The target was a Fido domain-containing protein from Actinomycetes.

Target sequence: MIEYLTLEDALILIEDLAVGPVRDLGLLDSALHRPAATLWGHDAYATIDEKAAALLDSLVRNRPLVDGNKRLGWLATLVFLDINGHWIEAPDDDAYQLVMAVAAGELSLKGTAEALSQWRSHESEEIR

Starting minibinder sequence: PTEEEITRNFEEIMKGINETFDEYDRQKAEAAKRYKAGEITEAEYAAFLQEMKEKESILRVKARKAIRDYKKKLAELAAQ

Backbone model:
Amino acid sequence: MIEYLTLEDALILIEDLAVGPVRDLGLLDSALHRPAATLWGHDAYATIDEKAAALLDSLVRNRPLVDGNKRLGWLATLVFLDINGHWIEAPDDDAYQLVMAVAAGELSLKGTAEALSQWRSHESEEIR
Amino acid sequence: PTEEEITRNFEEIMKGINETFDEYDRQKAEAAKRYKAGEITEAEYAAFLQEMKEKESILRVKARKAIRDYKKKLAELAAQ
Repeated sequence: MIEYLTLEDALILIEDLAVGPVRDLGLLDSALHRPAATLWGHDAYATIDEKAAALLDSLVRNRPLVDGNKRLGWLATLVFLDINGHWIEAPDDDAYQLVMAVAAGELSLKGTAEALSQWRSHESEEIR
Repeated sequence: PTEEEITRNFEEIMKGINETFDEYDRQKAEAAKRYKAGEITEAEYAAFLQEMKEKESILRVKARKAIRDYKKKLAELAAQ
């Protein structure tokens, strides 16, 4: 069962990053619900990577904050994967370029999911 | 920087992270005590546990970045 970020979870992320303020709470809430969206009774985003990509894309492109939407989008993606038992092993520069391409509309959701899939790991170093 | 300096900095970062995990454990123990004592409702306790889950997740993300940065710095030093 997939765990999704709530609005309350996002507000914690916003506080941690010291970003914002929230410009549009409805756009923030909409972005957080996107990964769970269904179509014809089925998940619109079938894999964990597609769900993570939908979250990232919606946060960076909906622009729910006055400032820091890219930072929120990336941290939210990492936390979403973490609460579902996954993490990203990507060079910082590659992660940055991914987020920039998503924000610019230059990368499809499928392309974003593929990039996340290539970096995703489930092998844990023991972290509490 | 030397290998020793890189390692010492990493150990300081991880010490801070672990101290924060310990603080969260103390807060969870206190919340459990208050719930059992009837000082907070089941809904309040559940909301607190959800908040702690999120905070611990953020802390894990930070820990993984620290480990990745440490490994990168060691690799860069070895390549000099």

All structures and outcomes described here are computed predictions, none of them verified by experiment.

The first variant carried K55F, in the binder's second helix, where the lysine only grazed target I12. It was predicted to bind far more weakly than the starting design. The phenylalanine did rest against I12, but binder E51 lost its contact with that residue and binder I58 came off target D16, suggesting that the ring was accommodated at its neighbors' expense.

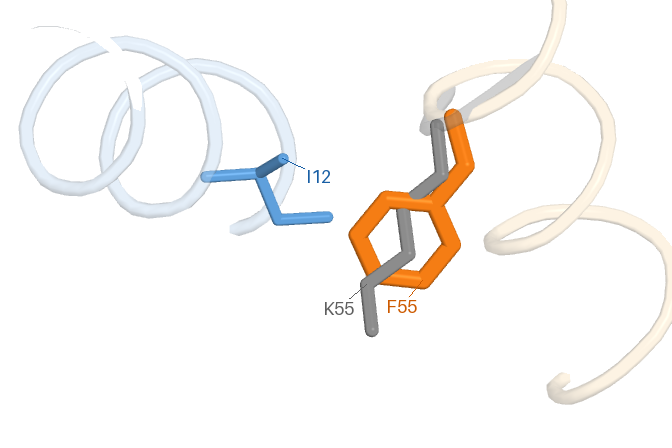
K55F beside target I12, with the old side chain in gray, the new one in orange and the target in blue. Each close-up shows one of several predicted models, with close polar atoms joined by dashes; a bond that most other predictions lack is treated as absent in the text.

R60F/A63G changed two residues farther along that helix. R60 had lain against target D82, I127 and R128, forming a salt bridge with D82 and a hydrogen bond to the R128 backbone, while A63 just brushed I127. The pair was predicted to destabilize the complex severely. The binder could not be placed with confidence, so there were no new contacts to read. Losing the arginine's bonds was a plausible cause, though glycine could also have loosened the helix.

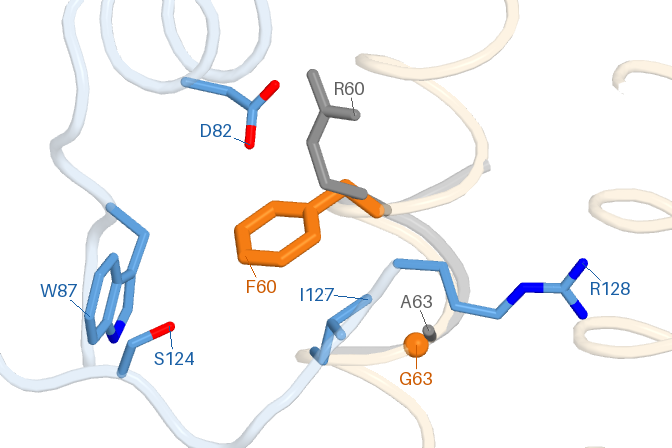
R60F/A63G laid onto the earlier pose, with target D82, W87, S124, I127 and R128.

V61I added a methyl group to a binder valine that sat against target L78. This replacement was predicted to diminish binding. The binder adopted a different pose, with I61 meeting target D9, I12, L13 and V79, perhaps because the original site had little room for a larger side chain.

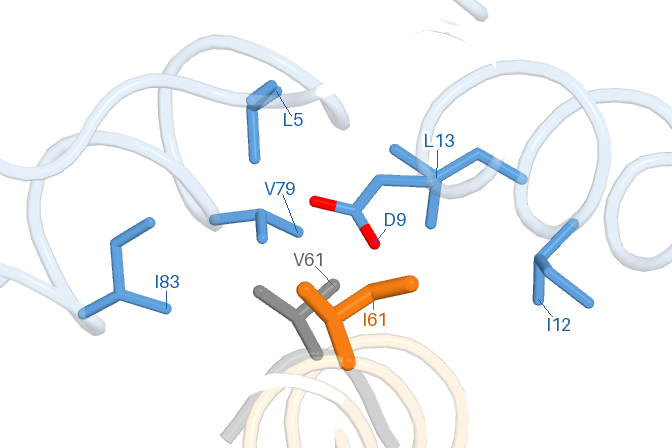
V61I with the old binder laid onto the new pose, among target L5, D9, I12, L13, V79 and I83.

R60Y changed only the arginine that held target D82, I127 and R128. Much weaker binding was predicted, again without a reliable pose. With no second replacement involved, the loss belonged to position 60, probably because tyrosine supplied neither the charge nor the hydrogen-bonding geometry of arginine.

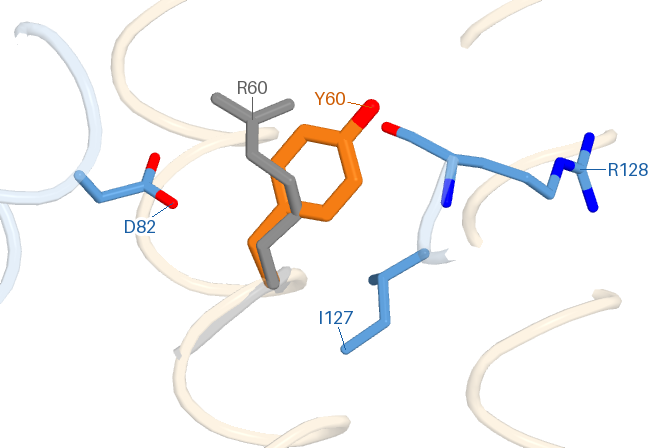
R60Y laid onto the earlier pose, with target D82, I127 and R128.

In F48I/Q50R, the binder's phenylalanine had made no consistent contact with the target, and its glutamine had scarcely reached target D9. The variant was predicted to bind more tightly and displaced the starting design as the incumbent. I48 likewise found no lasting partner, but R50 formed salt bridges with target E3 and D9 and a hydrogen bond to the Y4 backbone. A long cationic side chain spanning two carboxylates seemed the likelier source of the gain, although this pair alone could not establish that.

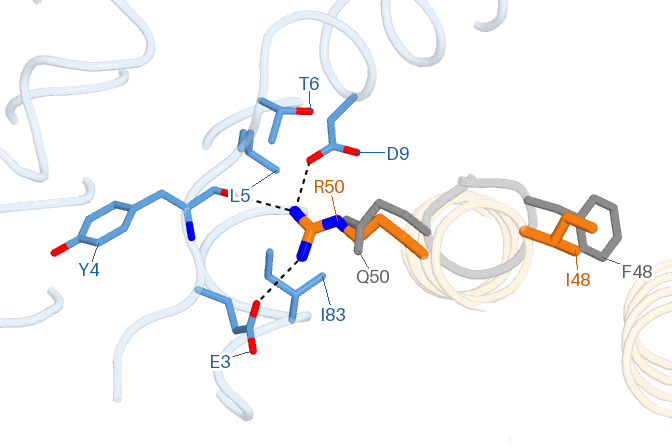
F48I/Q50R with target E3, Y4, L5, T6, D9 and I83.

On that background, S57A/K65Q replaced a serine hydrogen-bonded to target D82 and a lysine paired with target D92. Together they were predicted to stabilize the complex, and both were carried forward. A57 now nestled against D82, and Q65 held D92 through a hydrogen bond. These contacts did not readily explain the gain; alanine's preference for helices may have helped, but neither replacement was isolated.

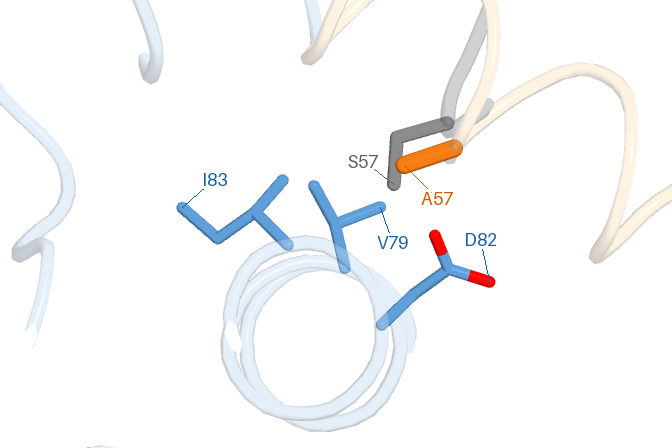
S57A with target V79, D82 and I83.

R50Q then removed the binder arginine linking target E3, Y4 and D9. The reversion was predicted to diminish binding sharply. The glutamine made only glancing contact with D9, and binder Q65 also lost its hydrogen bond to target D92. Since I48 remained in place, this singled out R50 as important, most likely for its grip on the acidic patch.

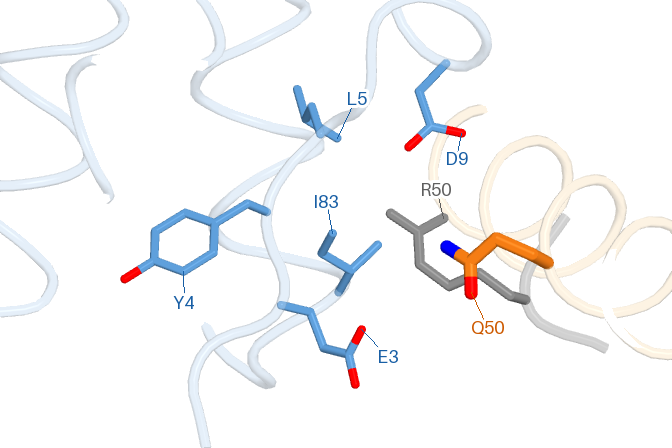
R50Q with target E3, Y4, L5, D9 and I83.

I58K/K62R altered an isoleucine resting on target L13 and a lysine salt-bridged to target D16. The complex was predicted to be greatly destabilized, and no trustworthy pose emerged. Putting a charge against leucine looked more damaging than exchanging one cation for another, but the two effects could not be separated.

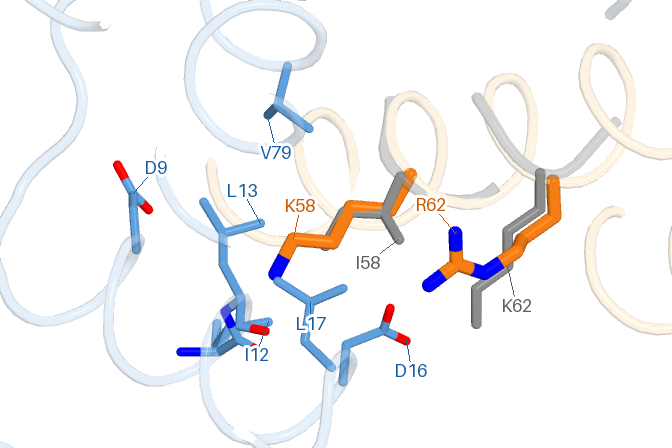
I58K/K62R laid onto the earlier pose, with target D9, I12, L13, D16, L17 and V79.

E54I replaced a binder glutamate that lay against target D9 and I12, its negative charge close to that of D9. This was predicted to boost binding, and the variant became the incumbent. Isoleucine kept both packing partners, while binder K55, A57 and I58 gained contacts with target I12, V79 and D16, respectively. Removing the repulsion while keeping the bulk probably let the helix seat more closely.

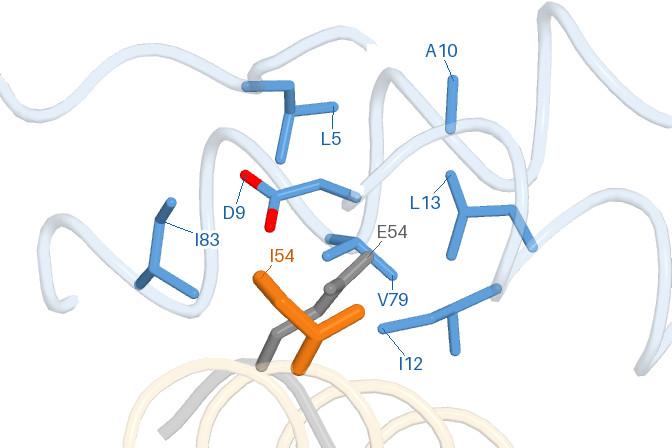
E54I among target L5, D9, A10, I12, L13, V79 and I83.

Next came R64V/I67Y. Binder R64 had formed a salt bridge with target D82 and leaned on W87 and I127, and binder I67 had also touched I127. The variant was predicted to bind more weakly. Valine retained only I127, and tyrosine found no steady partner. Binder N18 and R60 lost their hydrogen bonds with target R128, and binder A57 left target V79. The missing salt bridge, a poorly fitting ring, or both may have unsettled this region.

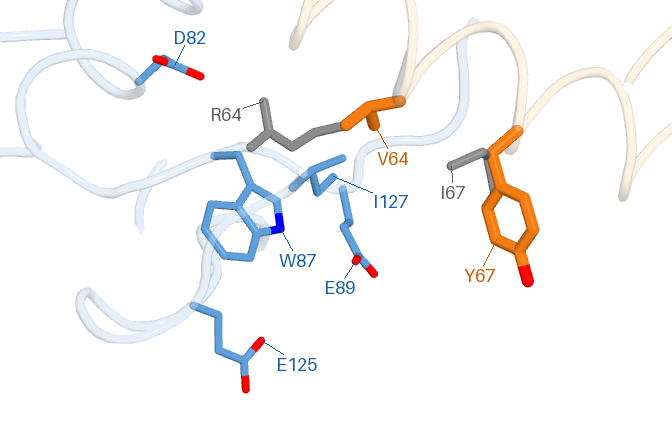
R64V/I67Y with target D82, W87, E89, E125 and I127.

A57G/R68Q involved the alanine touching target V79 and D82 and an arginine paired with target E89 and D92. Predicted binding was essentially unchanged, so the incumbent stayed. Glycine hardly reached the alanine's partners, while Q68 hydrogen-bonded to target D92 and the A90 backbone. Those bonds may have compensated for the salt bridges.

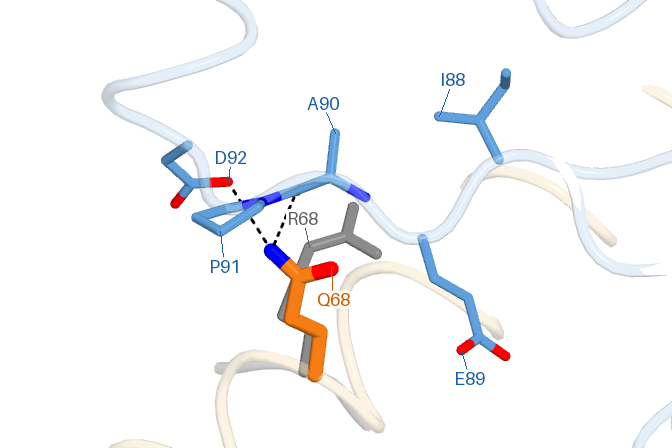
R68Q with target I88, E89, A90, P91 and D92.

K62Y exchanged the binder lysine paired with target D16 for an aromatic residue. It was predicted to leave the complex about as stable and was not kept. Tyrosine lay against D16 and hydrogen-bonded to it, though binder A57 slipped off target V79. Apparently a neutral donor could serve this aspartate about as well as a cation.

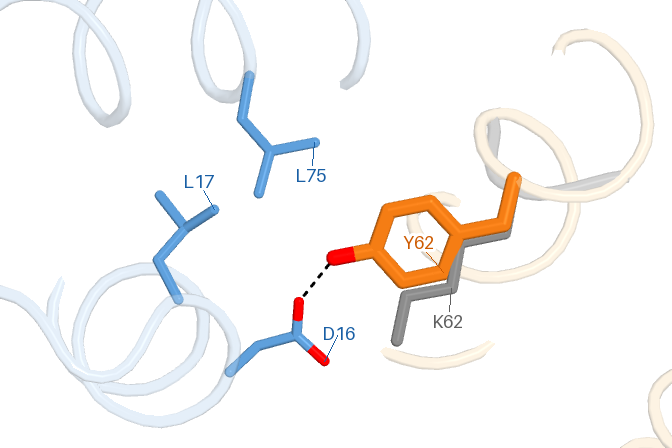
K62Y with target D16, L17 and L75.

A57S/Q65K restored two starting residues, where alanine had contacted target V79 and D82 and glutamine had bonded to target D92. Little change in binding was predicted, and the incumbent stood. Serine touched V79 and regained its hydrogen bond to D82, and lysine remade its salt bridge to D92. The earlier advantage of A57 and Q65 thus seemed to depend on context, perhaps fading once I54 was present.

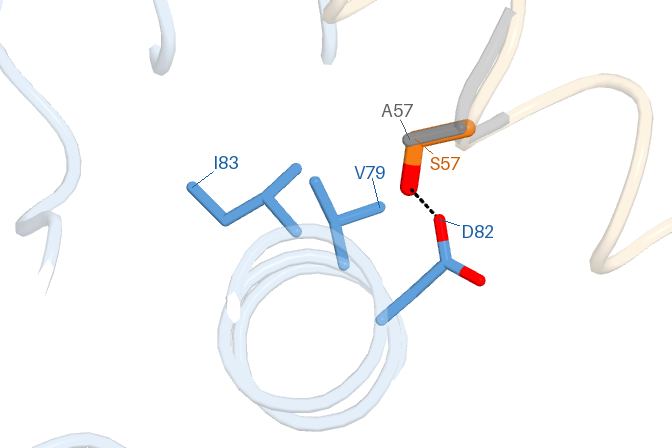
A57S with target V79, D82 and I83.

K53E reversed the charge of a binder lysine that paired with target E3 and rested on I83. The variant was predicted to bind about as tightly and was set aside. Glutamate lost the salt bridge and only skimmed I83, and binder A57 lost target V79. That bridge seemed dispensable, possibly because binder R50 also engaged E3.

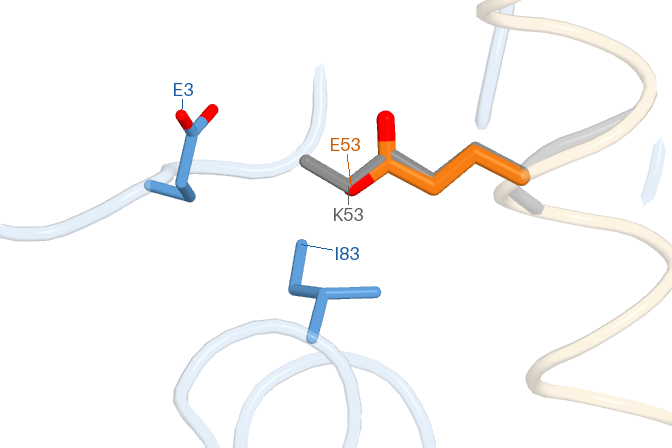
K53E with target E3 and I83.

K53L/R60F replaced that same lysine, the partner of target E3 and I83, along with the arginine spanning target D82, I127 and R128. The predicted result was a far less stable complex. Leucine made marginal contact with I83, as did phenylalanine with D82 and I127. Binder N18 lost its hydrogen bond to R128, and binder K55 left target I12. Given the tolerance of K53E and the cost of R60Y, position 60 was the probable cause.

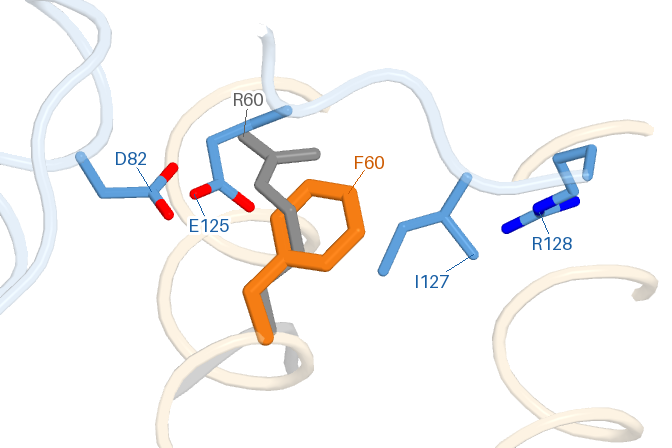
R60F with target D82, E125, I127 and R128.

A57T/R60K enlarged the alanine beside target V79 and D82 and substituted lysine for the arginine bonded to target D82 and R128. The combination was predicted to diminish binding. Threonine added a contact with target I83, but lysine scarcely reached D82 and I127, and binder N18 and D22 both lost their bonds to R128. Positive charge alone seemed unable to replace the guanidinium group, although threonine may have contributed to the loss.

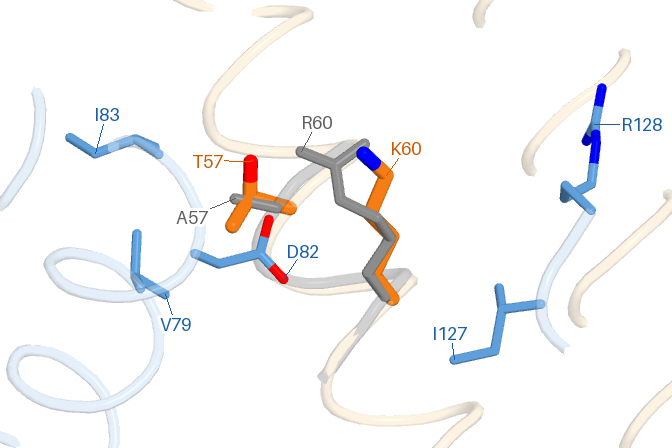
A57T/R60K with target V79, D82, I83, I127 and R128.

The best design overall was therefore F48I/Q50R/E54I/S57A/K65Q. Its interface was modelled with confidence, and it was predicted to bind far more tightly than the start.

Final sequence: PTEEEITRNFEEIMKGINETFDEYDRQKAEAAKRYKAGEITEAEYAAILREMKIKEAILRVKARQAIRDYKKKLAELAAQ

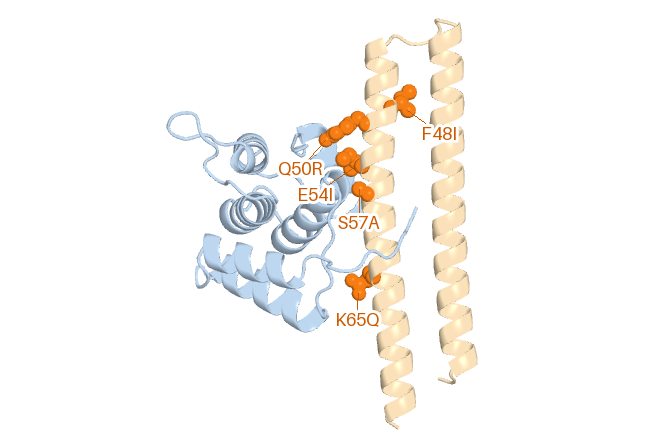
The whole final complex, with the target pale blue, the binder pale orange and the side chains that differ from the start as orange spheres.

Taken together, the predictions favored a binder helix with a nonpolar middle flanked by arginines. The clearest requirements were binder R50, spanning target E3, Y4 and D9, and binder R60, tying target D82 to I127 and R128. From the binder's first helix, N18, F21, D22 and D25 also held R128, though they were never varied. Between the arginines, position 54 did better with isoleucine than with an acid facing target D9, and just beyond them position 61 preferred valine against target L75 and L78. Binder I58, R64 and I67 looked worth keeping, on the evidence of paired replacements only. Positions 53, 62, 65 and 68 could give up their salt bridges, the latter three for hydrogen bonds, and position 57 accepted small residues. What the predictions disfavored was losing either key arginine, adding bulk at 55 or 61 and, less certainly, placing a charge at 58 against target L13.